User: The target is a DUF4177 domain-containing protein from Desulfovibrionaceae.

Target sequence: MDYEYKTVPAPMVLSIKTEKEAEQAIYNFGNMINREAGDGWEFHSMETITTEEAPGCFSGGKATTRHYNMLIFKREKPTSGE

Starting antibody Fv: VH: QVQLKESGPGLVAPSQSLSITCTVSGFSLASYMFNWVRQPPGKGLEWLGMIYVSGNAAYNSALKSRLSISKDNSKSQVFLKMNSLHTDDTARYYCARYQDFAIRYWGQGTTLTVSS VL: DIQMTQSPASLSASVGETVTITCRASGNILNQVAWYQQKQGKSPQLLVYYASNLADGVPSRFSGSGSGTQYSLKINSLQPEDFGSYYCQHNLLDPSTFGGGTKLEIK

The two are predicted to dock like this:
Amino acid sequence: MDYEYKTVPAPMVLSIKTEKEAEQAIYNFGNMINREAGDGWEFHSMETITTEEAPGCFSGGKATTRHYNMLIFKREKPTSGE
Amino acid sequence: QVQLKESGPGLVAPSQSLSITCTVSGFSLASYMFNWVRQPPGKGLEWLGMIYVSGNAAYNSALKSRLSISKDNSKSQVFLKMNSLHTDDTARYYCARYQDFAIRYWGQGTTLTVSS
Amino acid sequence: DIQMTQSPASLSASVGETVTITCRASGNILNQVAWYQQKQGKSPQLLVYYASNLADGVPSRFSGSGSGTQYSLKINSLQPEDFGSYYCQHNLLDPSTFGGGTKLEIK
């Protein structure tokens, strides 16, 4: 069995003002998983990924660091002609 | 071959209800999720909603109170229902299969005219 | 809800020119934007998904780019078959929304 993975970036922070907005935001976050779960894809895990961008003149010579949530999905590779 | 075909009533009076059926073939309906999209004459695309693999649905916020999306996996059919029609609901209605970050397959669409 | 503001609404160009169409999202959509082409009287067709990936069979003169809230579709060396309407769509969260469209006409 050969497996393949896909990654789907997700928000690190959900900006809300009320408890009702929090419930809706969490529901909508869950639907990101459901949206990408078709075609045999199964949700595997969520991981935080950090990127570091090399320094440039705009950044004053300092590296830029960003954090992303990544939704990781797994499926068996589609078989060719089998 | 992946095929999607919408069929609907064509002409409906205001205040009545719309029911459009999308019949699919060439794949298992149960494995994919679907979008409904409409396009008024001479205007842009408007997302109406979608139905997930599970059968749960999500809707355009402005139209949510009038829309219902459902499916029957055994018949290979997806359904769009819309109540309380207005003349502004005149449009071409598309059924579309979503996969891997985008709508990948579109039906040819069916035209609804809402007129007295 | 995240809104997509697409510009320009219409664009006239000659065969061989390069054009750029832009979409701005009202919030970060994490590259989850698709671009569609619709020729007169036809259903839309996918051009680009996940901001920059070309769909199968799409000529390499099409390219997508962007990040965060700003995304673009570029068409190099326009061909006669490229005239029609173009739409962006975000697929990050429900509800999904389309941009208002860009009608690309021959000059």
């Amino acid at each position: 069995m050969d497996y393949e993975y896909k990654t789907v970036p997700a928000p690190m922070v959900l900006s809300i003002k009320t408890e009702k907005e929090a419930e809706q935001a969490i529901y909508n976050f869950g639907n990101m998983i459901n949206r990408e779960a078709g075609d045999g894809w199964e949700f595997h895990s969520m991981e935080t990924i950090t990127t570091e961008e090399a320094p440039g003149c705009f950044s004053g010579g300092k590296a830029t660091t960003r954090h992303y949530n990544m939704l990781i999905f797994k499926r068996e590779k589609p078989t060719s002609g089998e | 071959q992946v095929q999607l075909k919408e069929s609907g009533p064509g002409l409906v009076a205001p205040s009545q209800s719309l029911s459009i059926t999308c019949t699919v073939s060439g794949f298992s309906l149960a494995s994919y999720m679907f979008n409904w999209v409409r396009q008024p004459p001479g205007k842009g695309l408007e997302w109406l909603g979608m139905i997930y693999v599970s059968g749960n649905a999500a809707y355009n916020s402005a139209l949510k109170s009038r829309l219902s999306i459902s499916k029957d996996n055994s018949k290979s059919q997806v359904f769009l229902k819309m109540n309380s029609l207005h003349t502004d609901d005149t449009a071409r209605y598309y059924c579309a299969r979503y996969q891997d970050f985008a709508i990948r397959y579109w039906g040819q669409g069916t035209t609804l005219t809402v007129s007295s | 809800d995240i809104q997509m503001t697409q510009s320009p609404a219409s664009l006239s160009a000659s065969v061989g020119e390069t054009v750029t169409i832009t979409c701005r999202a009202s919030g970060n959509i994490l590259n989850q934007v698709a671009w569609y082409q619709q020729k007169q009287g036809k259903s839309p067709q996918l051009l680009v998904y996940y901001a920059s990936n070309l769909a199968d069979g799409v000529p390499s003169r099409f390219s997508g780019s962007g990040s965060g809230t700003q995304y673009s579709l570029k068409i190099n060396s326009l061909q006669p078959e490229d005239f029609g309407s173009y739409y962006c769509q975000h697929n990050l969260l429900d509800p999904s929304t389309f941009g208002g469209g860009t009608k690309l006409e021959i000059k």

Reply: Every structure and every shift in binding here is a prediction, not a measurement.

User: Numbering each chain sequentially, what happens with heavy Met33 to Ile plus heavy Tyr98 to Leu?

Reply: This candidate comes out behind in the prediction, so the starting antibody remains the current lead. Both original side chains rest against the target's Arg35, and the tyrosine also hydrogen-bonds to its Glu36, which a leucine side chain cannot do. The candidate has no reliable modelled pose, so its new contacts are unknown.

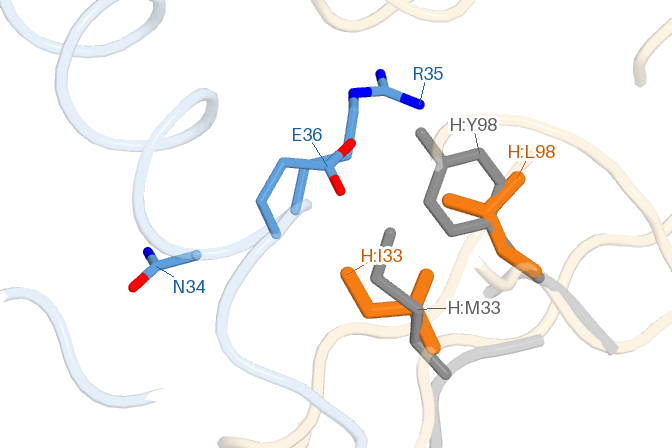
Heavy Met33 to Ile and Tyr98 to Leu are overlaid on the earlier pose, with old side chains gray, new ones orange, and target Asn34, Arg35 and Glu36 blue. Only one of the repeated predictions is pictured each time, with dashes for its possible hydrogen bonds; the text counts only contacts that most of the models share.

User: What about heavy Phe101 to Tyr?

Reply: The mutation is predicted to be advantageous and joins the current lead. Phenylalanine lies against target Val8 and Glu36. Tyrosine keeps the Val8 contact, hydrogen-bonds to the backbone of target Thr7, and bonds to Glu36 through its own backbone. Next door, heavy Asp100 gains a hydrogen bond to target Trp41. These added polar links may explain the gain.

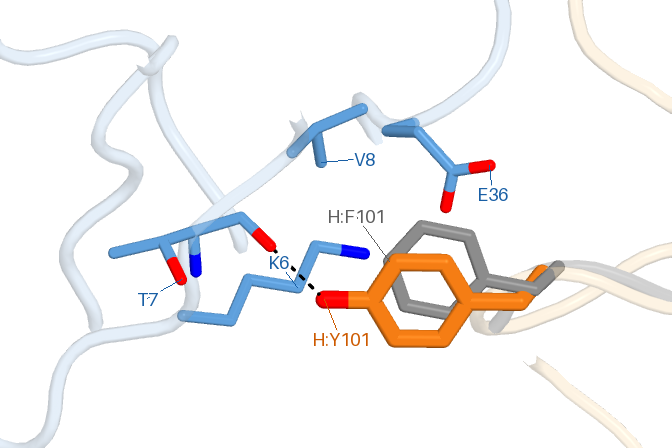
Heavy Phe101 to Tyr is shown with target Lys6, Thr7, Val8 and Glu36.

User: And heavy Tyr32 to His with heavy Asp100 to Arg?

Reply: That pair is predicted to be damaging and is dropped. Tyrosine touches and hydrogen-bonds to target Asp39, whereas histidine finds no lasting partner. Aspartate, although close to the target's acidic Glu36 and Asp39, forms a salt bridge with its Lys6 and bonds to its Trp41. Arginine loses both links and puts positive charge beside that lysine, a plausible cost, though either mutation could be responsible.

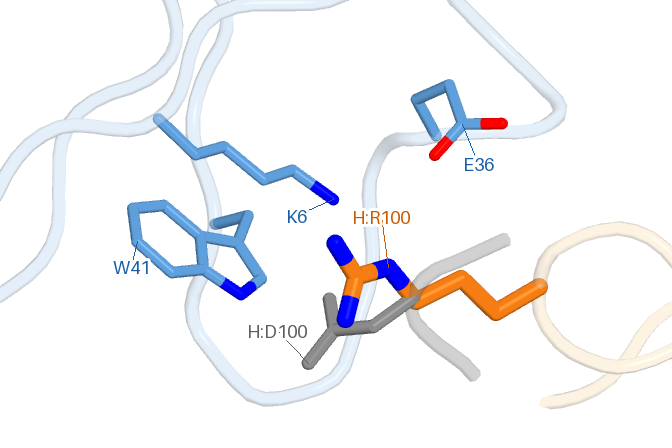
Heavy Asp100 to Arg appears beside target Lys6, Glu36 and Trp41.

User: How does heavy Tyr101 to Thr fare?

Reply: It comes out behind in the prediction, so tyrosine stays. Threonine is probably too short to span target Thr7, Val8 and Glu36 as the aromatic residue does, but there is no trustworthy pose to confirm this.

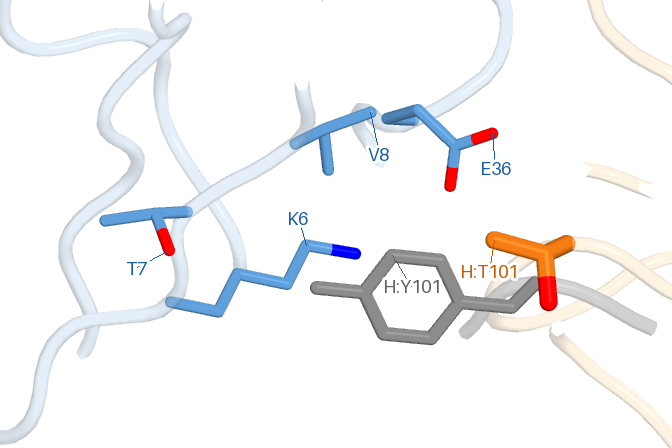
Heavy Tyr101 to Thr is drawn with target Lys6, Thr7, Val8 and Glu36.

User: What comes of heavy Asp100 to Gln and light Asp94 to Phe?

Reply: Together they are predicted to be severely damaging, and neither is kept. The heavy-chain aspartate pairs with target Lys6, and the light-chain one with target Arg35. Neutral replacements cannot form either salt bridge, which may account for the large drop, although the candidate cannot be placed on the target with confidence.

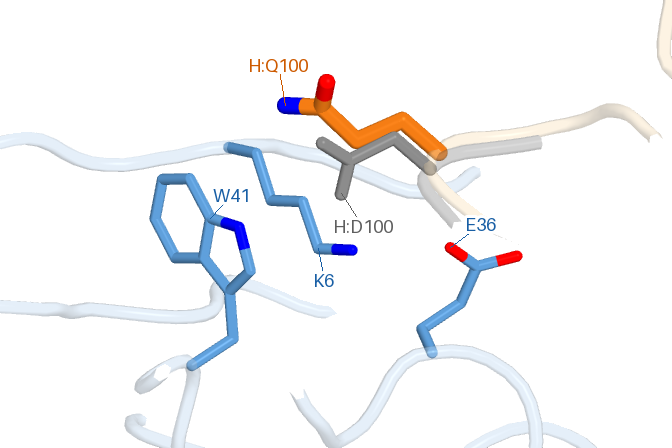
Target Lys6, Glu36 and Trp41 accompany heavy Asp100 to Gln.

User: Suppose the mutations are heavy Tyr52 to Trp and heavy Tyr101 to Trp.

Reply: The candidate comes out far behind in the prediction, leaving the current lead unchanged. Heavy Tyr52 sits against the target helix at Asn31, Asn34 and Arg35, while heavy Tyr101 reaches the target strand at Thr7 and Val8. Tryptophan's double ring may be too bulky at either site, but without a dependable pose that remains a guess.

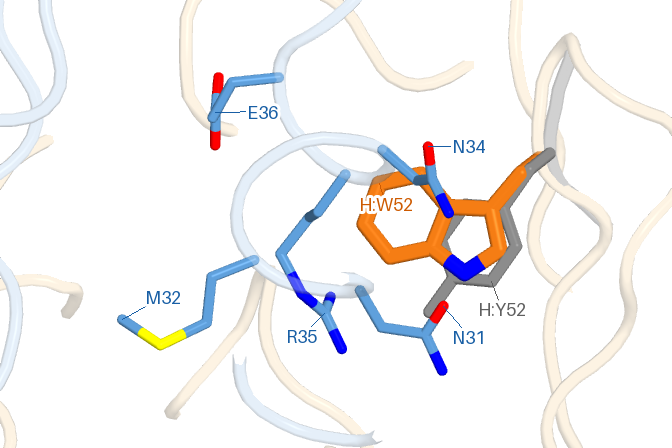
Heavy Tyr52 to Trp is overlaid on the earlier pose near target Asn31, Asn34 and Arg35.

User: What about heavy Tyr52 to Phe with light Leu92 to Tyr?

Reply: This pair comes out ahead in the prediction, and both enter the current lead. Phenylalanine covers the same three helix residues, so the hydroxyl seems dispensable. Light Leu92 only grazes target Pro9, Met32 and Arg35, whereas tyrosine settles against target Pro11 and Met32 and bonds to Arg35 through its backbone.

Fuller coverage of that nonpolar patch may outweigh two lost contacts, heavy Tyr101 with target Val8 and light Leu30 with target Pro11. Still, neither mutation can be credited alone.

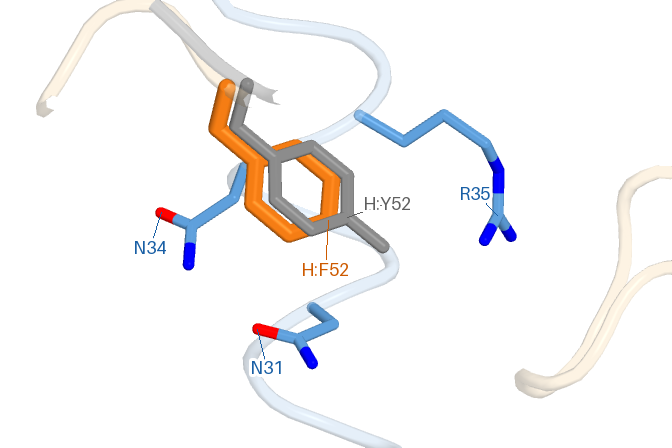
Heavy Tyr52 to Phe is shown with target Asn31, Asn34 and Arg35.

User: And light Gln32 to Asn?

Reply: It is predicted to be damaging, so glutamine remains. Glutamine hydrogen-bonds to the backbone of target Pro9. Asparagine carries the same amide on an arm one carbon shorter and merely brushes target Val8, suggesting that reach matters here.

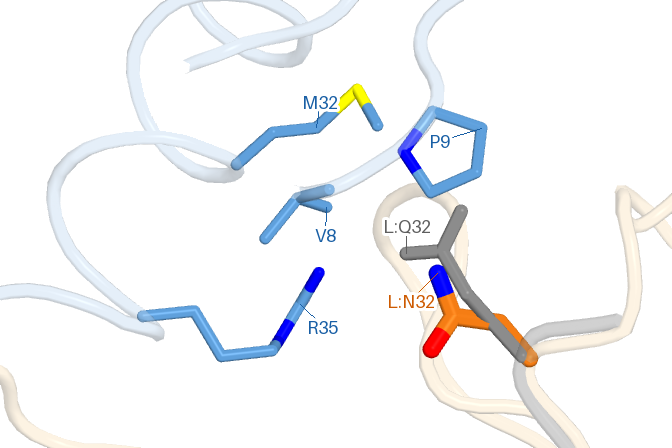
Light Gln32 to Asn appears with target Val8, Pro9, Met32 and Arg35.

User: How does heavy Tyr32 to Arg do?

Reply: Arginine comes out behind in the prediction and is not adopted. It trades tyrosine's packing and hydrogen bond with target Asp39 for a salt bridge. Meanwhile, heavy Gln99 loses its own bond to Asp39, heavy Tyr98 stops packing against target Glu36, and heavy Met33 shifts from Glu36 to target Arg35. The new charge pair apparently does not repay those disturbances.

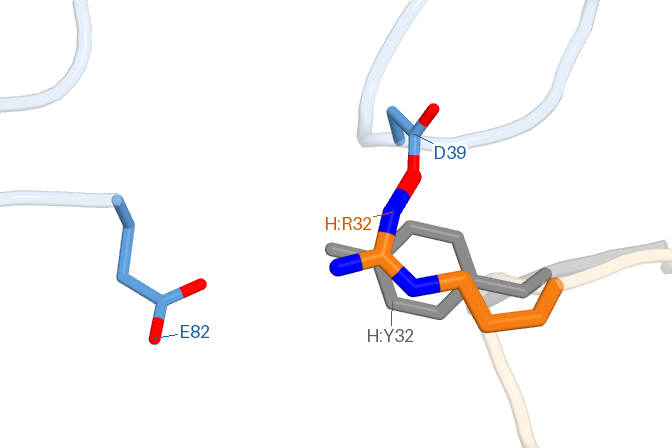
Heavy Tyr32 to Arg is drawn with target Asp39 and Glu82.

User: What happens with light Tyr50 to Trp plus light Asn91 to Asp?

Reply: The combination is predicted to be strongly damaging and is discarded. Tryptophan lies on target Pro9 as tyrosine does. Aspartate keeps asparagine's backbone hydrogen bond to target Arg35, adding packing and a salt bridge there. Heavy Met33 moves from target Glu36 and Gly38 to Arg35, but these contacts do not explain so large a loss.

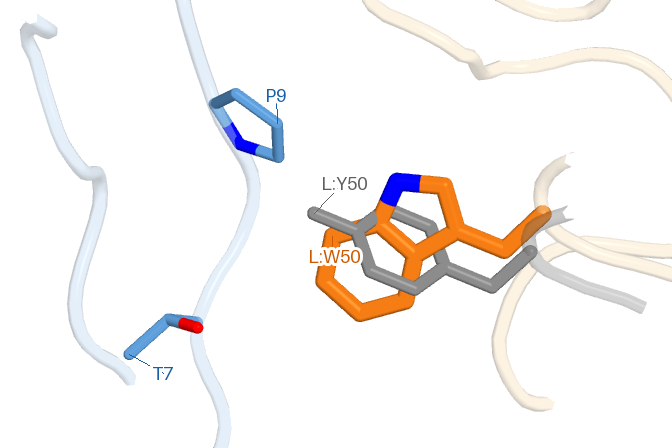
Light Tyr50 to Trp is shown beside target Thr7 and Pro9.

User: And heavy Tyr32 to Phe with heavy Met33 to Ser?

Reply: This candidate is predicted to be advantageous and becomes the current lead. Phenylalanine still rests on target Asp39, without the hydrogen bond. Serine gives up methionine's packing against target Glu36 and Gly38 and only skims target Asn34 and Arg35. Light Asp94 also loses a hydrogen bond to target Asn31. The contacts offer no clear reason for the gain, though smaller side chains might relieve crowding.

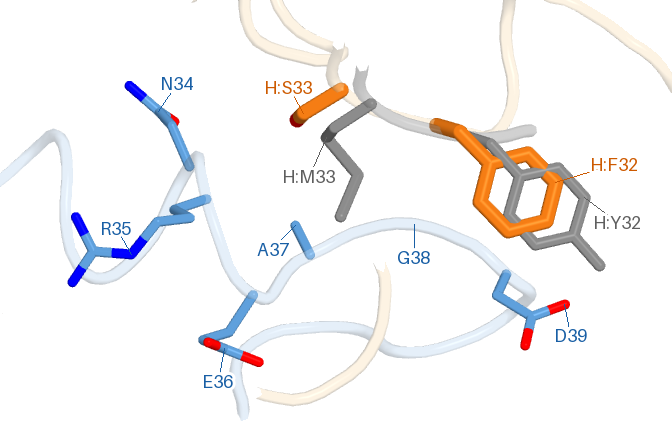
Heavy Tyr32 to Phe and Met33 to Ser appear with target Asn34 through Asp39.

User: What of heavy Tyr98 to Gly and heavy Tyr101 to Gln?

Reply: They come out far behind in the prediction, so both tyrosines stay. Glycine loses the packing against target Arg35 and Glu36 and the hydrogen bond to Glu36. Glutamine engages those two residues but abandons target Thr7. The links from heavy Gln99 to target Asp39 and heavy Asp100 to target Lys6 also vanish, suggesting that one or both rings help position this loop, CDR-H3.

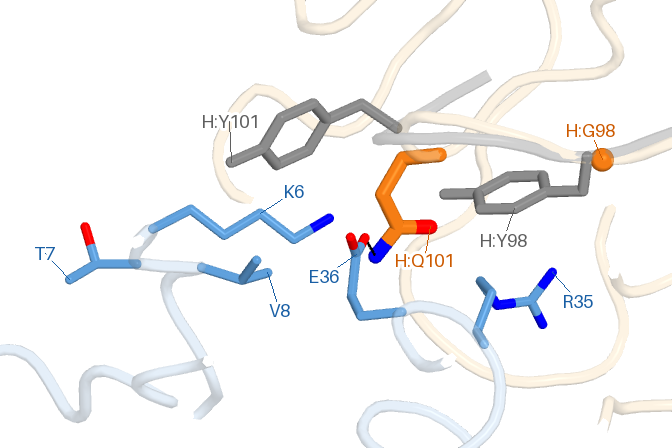
Heavy Tyr98 to Gly and Tyr101 to Gln are drawn with target Lys6, Thr7, Val8, Arg35 and Glu36.

User: How about light Leu30 to Met?

Reply: It is predicted to be tolerated, about level with the current lead, which keeps leucine. Both side chains touch target Pro9, and methionine exchanges target Ala10 for target Tyr68. That looks like an even trade, despite added contacts from heavy Asn56 to target Tyr27 and light Tyr92 to target Ala10.

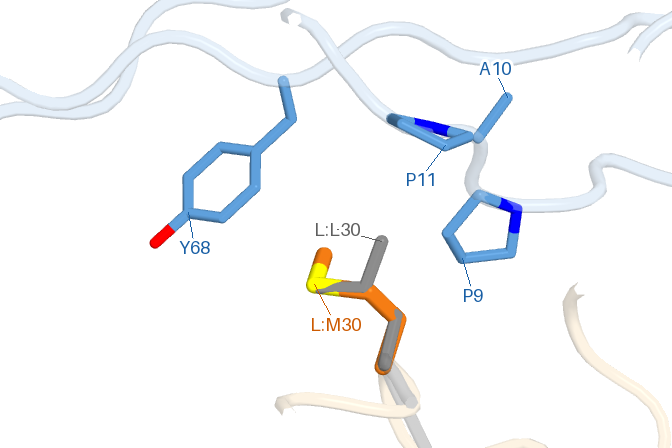
Light Leu30 to Met is shown with target Pro9, Ala10, Pro11 and Tyr68.

User: What if heavy Ser28 to Pro accompanies light Leu30 to Met?

Reply: The prediction is again essentially level, and neither is carried forward. Neither serine nor proline holds a contact with the target, and methionine makes the same exchange as before.

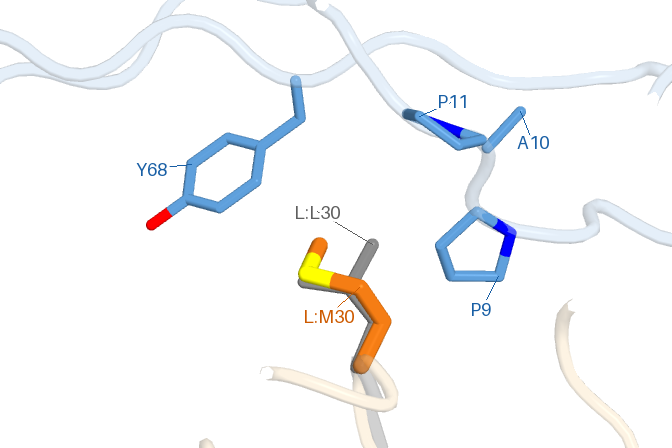
Target Pro9, Ala10, Pro11 and Tyr68 are drawn around light Leu30 to Met.

User: And heavy Tyr101 to Phe?

Reply: The reversal is predicted to be tolerated, with no real change, and the current lead retains tyrosine. Phenylalanine loses the bond to target Thr7 but keeps its backbone bond to target Glu36 and nestles against the target's Lys6, Val8 and Glu36. Packing seems to compensate here, so tyrosine's earlier advantage may depend on the surrounding residues.

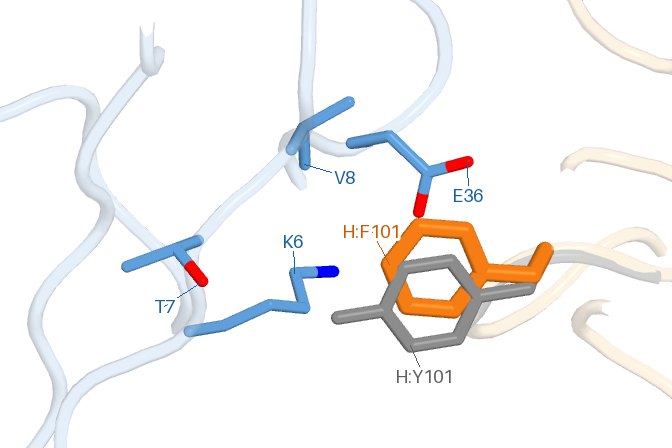
Heavy Tyr101 to Phe appears with target Lys6, Thr7, Val8 and Glu36.

User: What about heavy Asn56 to Leu with light Tyr50 to Val?

Reply: This pair is predicted to be tolerated but brings no gain, so it is left out. Heavy position 56 only skirts target Tyr27 and Asn34 with either residue. Valine loses tyrosine's contact with target Pro9, and light Gln32 switches from bonding to that proline to leaning on it. New packing of heavy Tyr101 against target Lys6 may offset this, while light Tyr92 replaces light Leu30 at target Ala10.

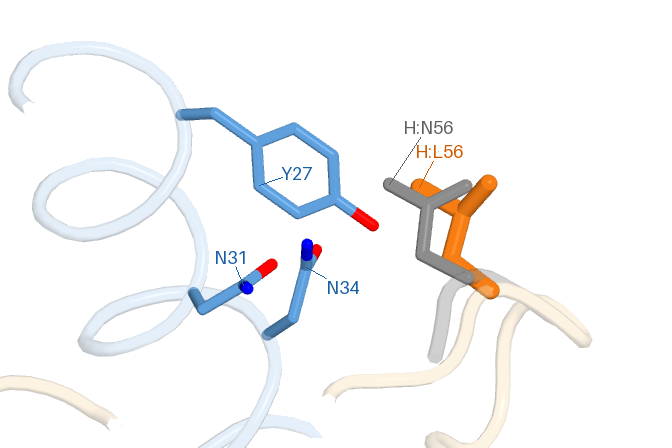
Heavy Asn56 to Leu is shown with target Tyr27, Asn31 and Asn34.

User: Which design is best overall?

Reply: It carries heavy Tyr32 to Phe, Met33 to Ser, Tyr52 to Phe and Phe101 to Tyr, plus light Leu92 to Tyr. It comes out far ahead of the start in the prediction, with moderate confidence in its modelled interface.

Final sequence: VH: QVQLKESGPGLVAPSQSLSITCTVSGFSLASFSFNWVRQPPGKGLEWLGMIFVSGNAAYNSALKSRLSISKDNSKSQVFLKMNSLHTDDTARYYCARYQDYAIRYWGQGTTLTVSS VL: DIQMTQSPASLSASVGETVTITCRASGNILNQVAWYQQKQGKSPQLLVYYASNLADGVPSRFSGSGSGTQYSLKINSLQPEDFGSYYCQHNYLDPSTFGGGTKLEIK

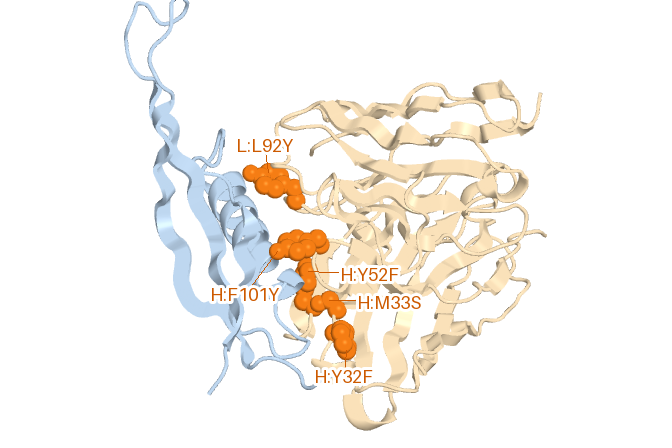
The whole final complex shows the target in pale blue and the binder in pale orange, with side chains that differ from the start as orange spheres.

User: What does this target want from a binder?

Reply: The predictions favor aromatic rings along the target helix: heavy Phe52 against Asn31, Asn34 and Arg35, heavy Tyr98 against Arg35 and Glu36, and Tyr or Phe at heavy 101 between helix and strand. They also favor acids at heavy 100 and light 94, facing target Lys6 and Arg35 respectively.

Around target Pro9, Pro11 and Met32, the preferred design packs light Leu30, Tyr92 and Leu93, with light Gln32 long enough to reach Pro9. Target Asp39 is met by heavy Phe32, heavy Gln99 and the backbone of heavy Ser31, with a small serine nearby at heavy 33. Heavy 28 and 56 and light 30 appear forgiving.

The predictions argue against threonine at heavy 101, asparagine at light 32 and arginine at heavy 32. From paired mutations only, they also caution against removing the acids, shrinking heavy Tyr98, introducing tryptophan at heavy 52, heavy 101 or light 50, and placing aspartate at light 91, even though it adds a salt bridge.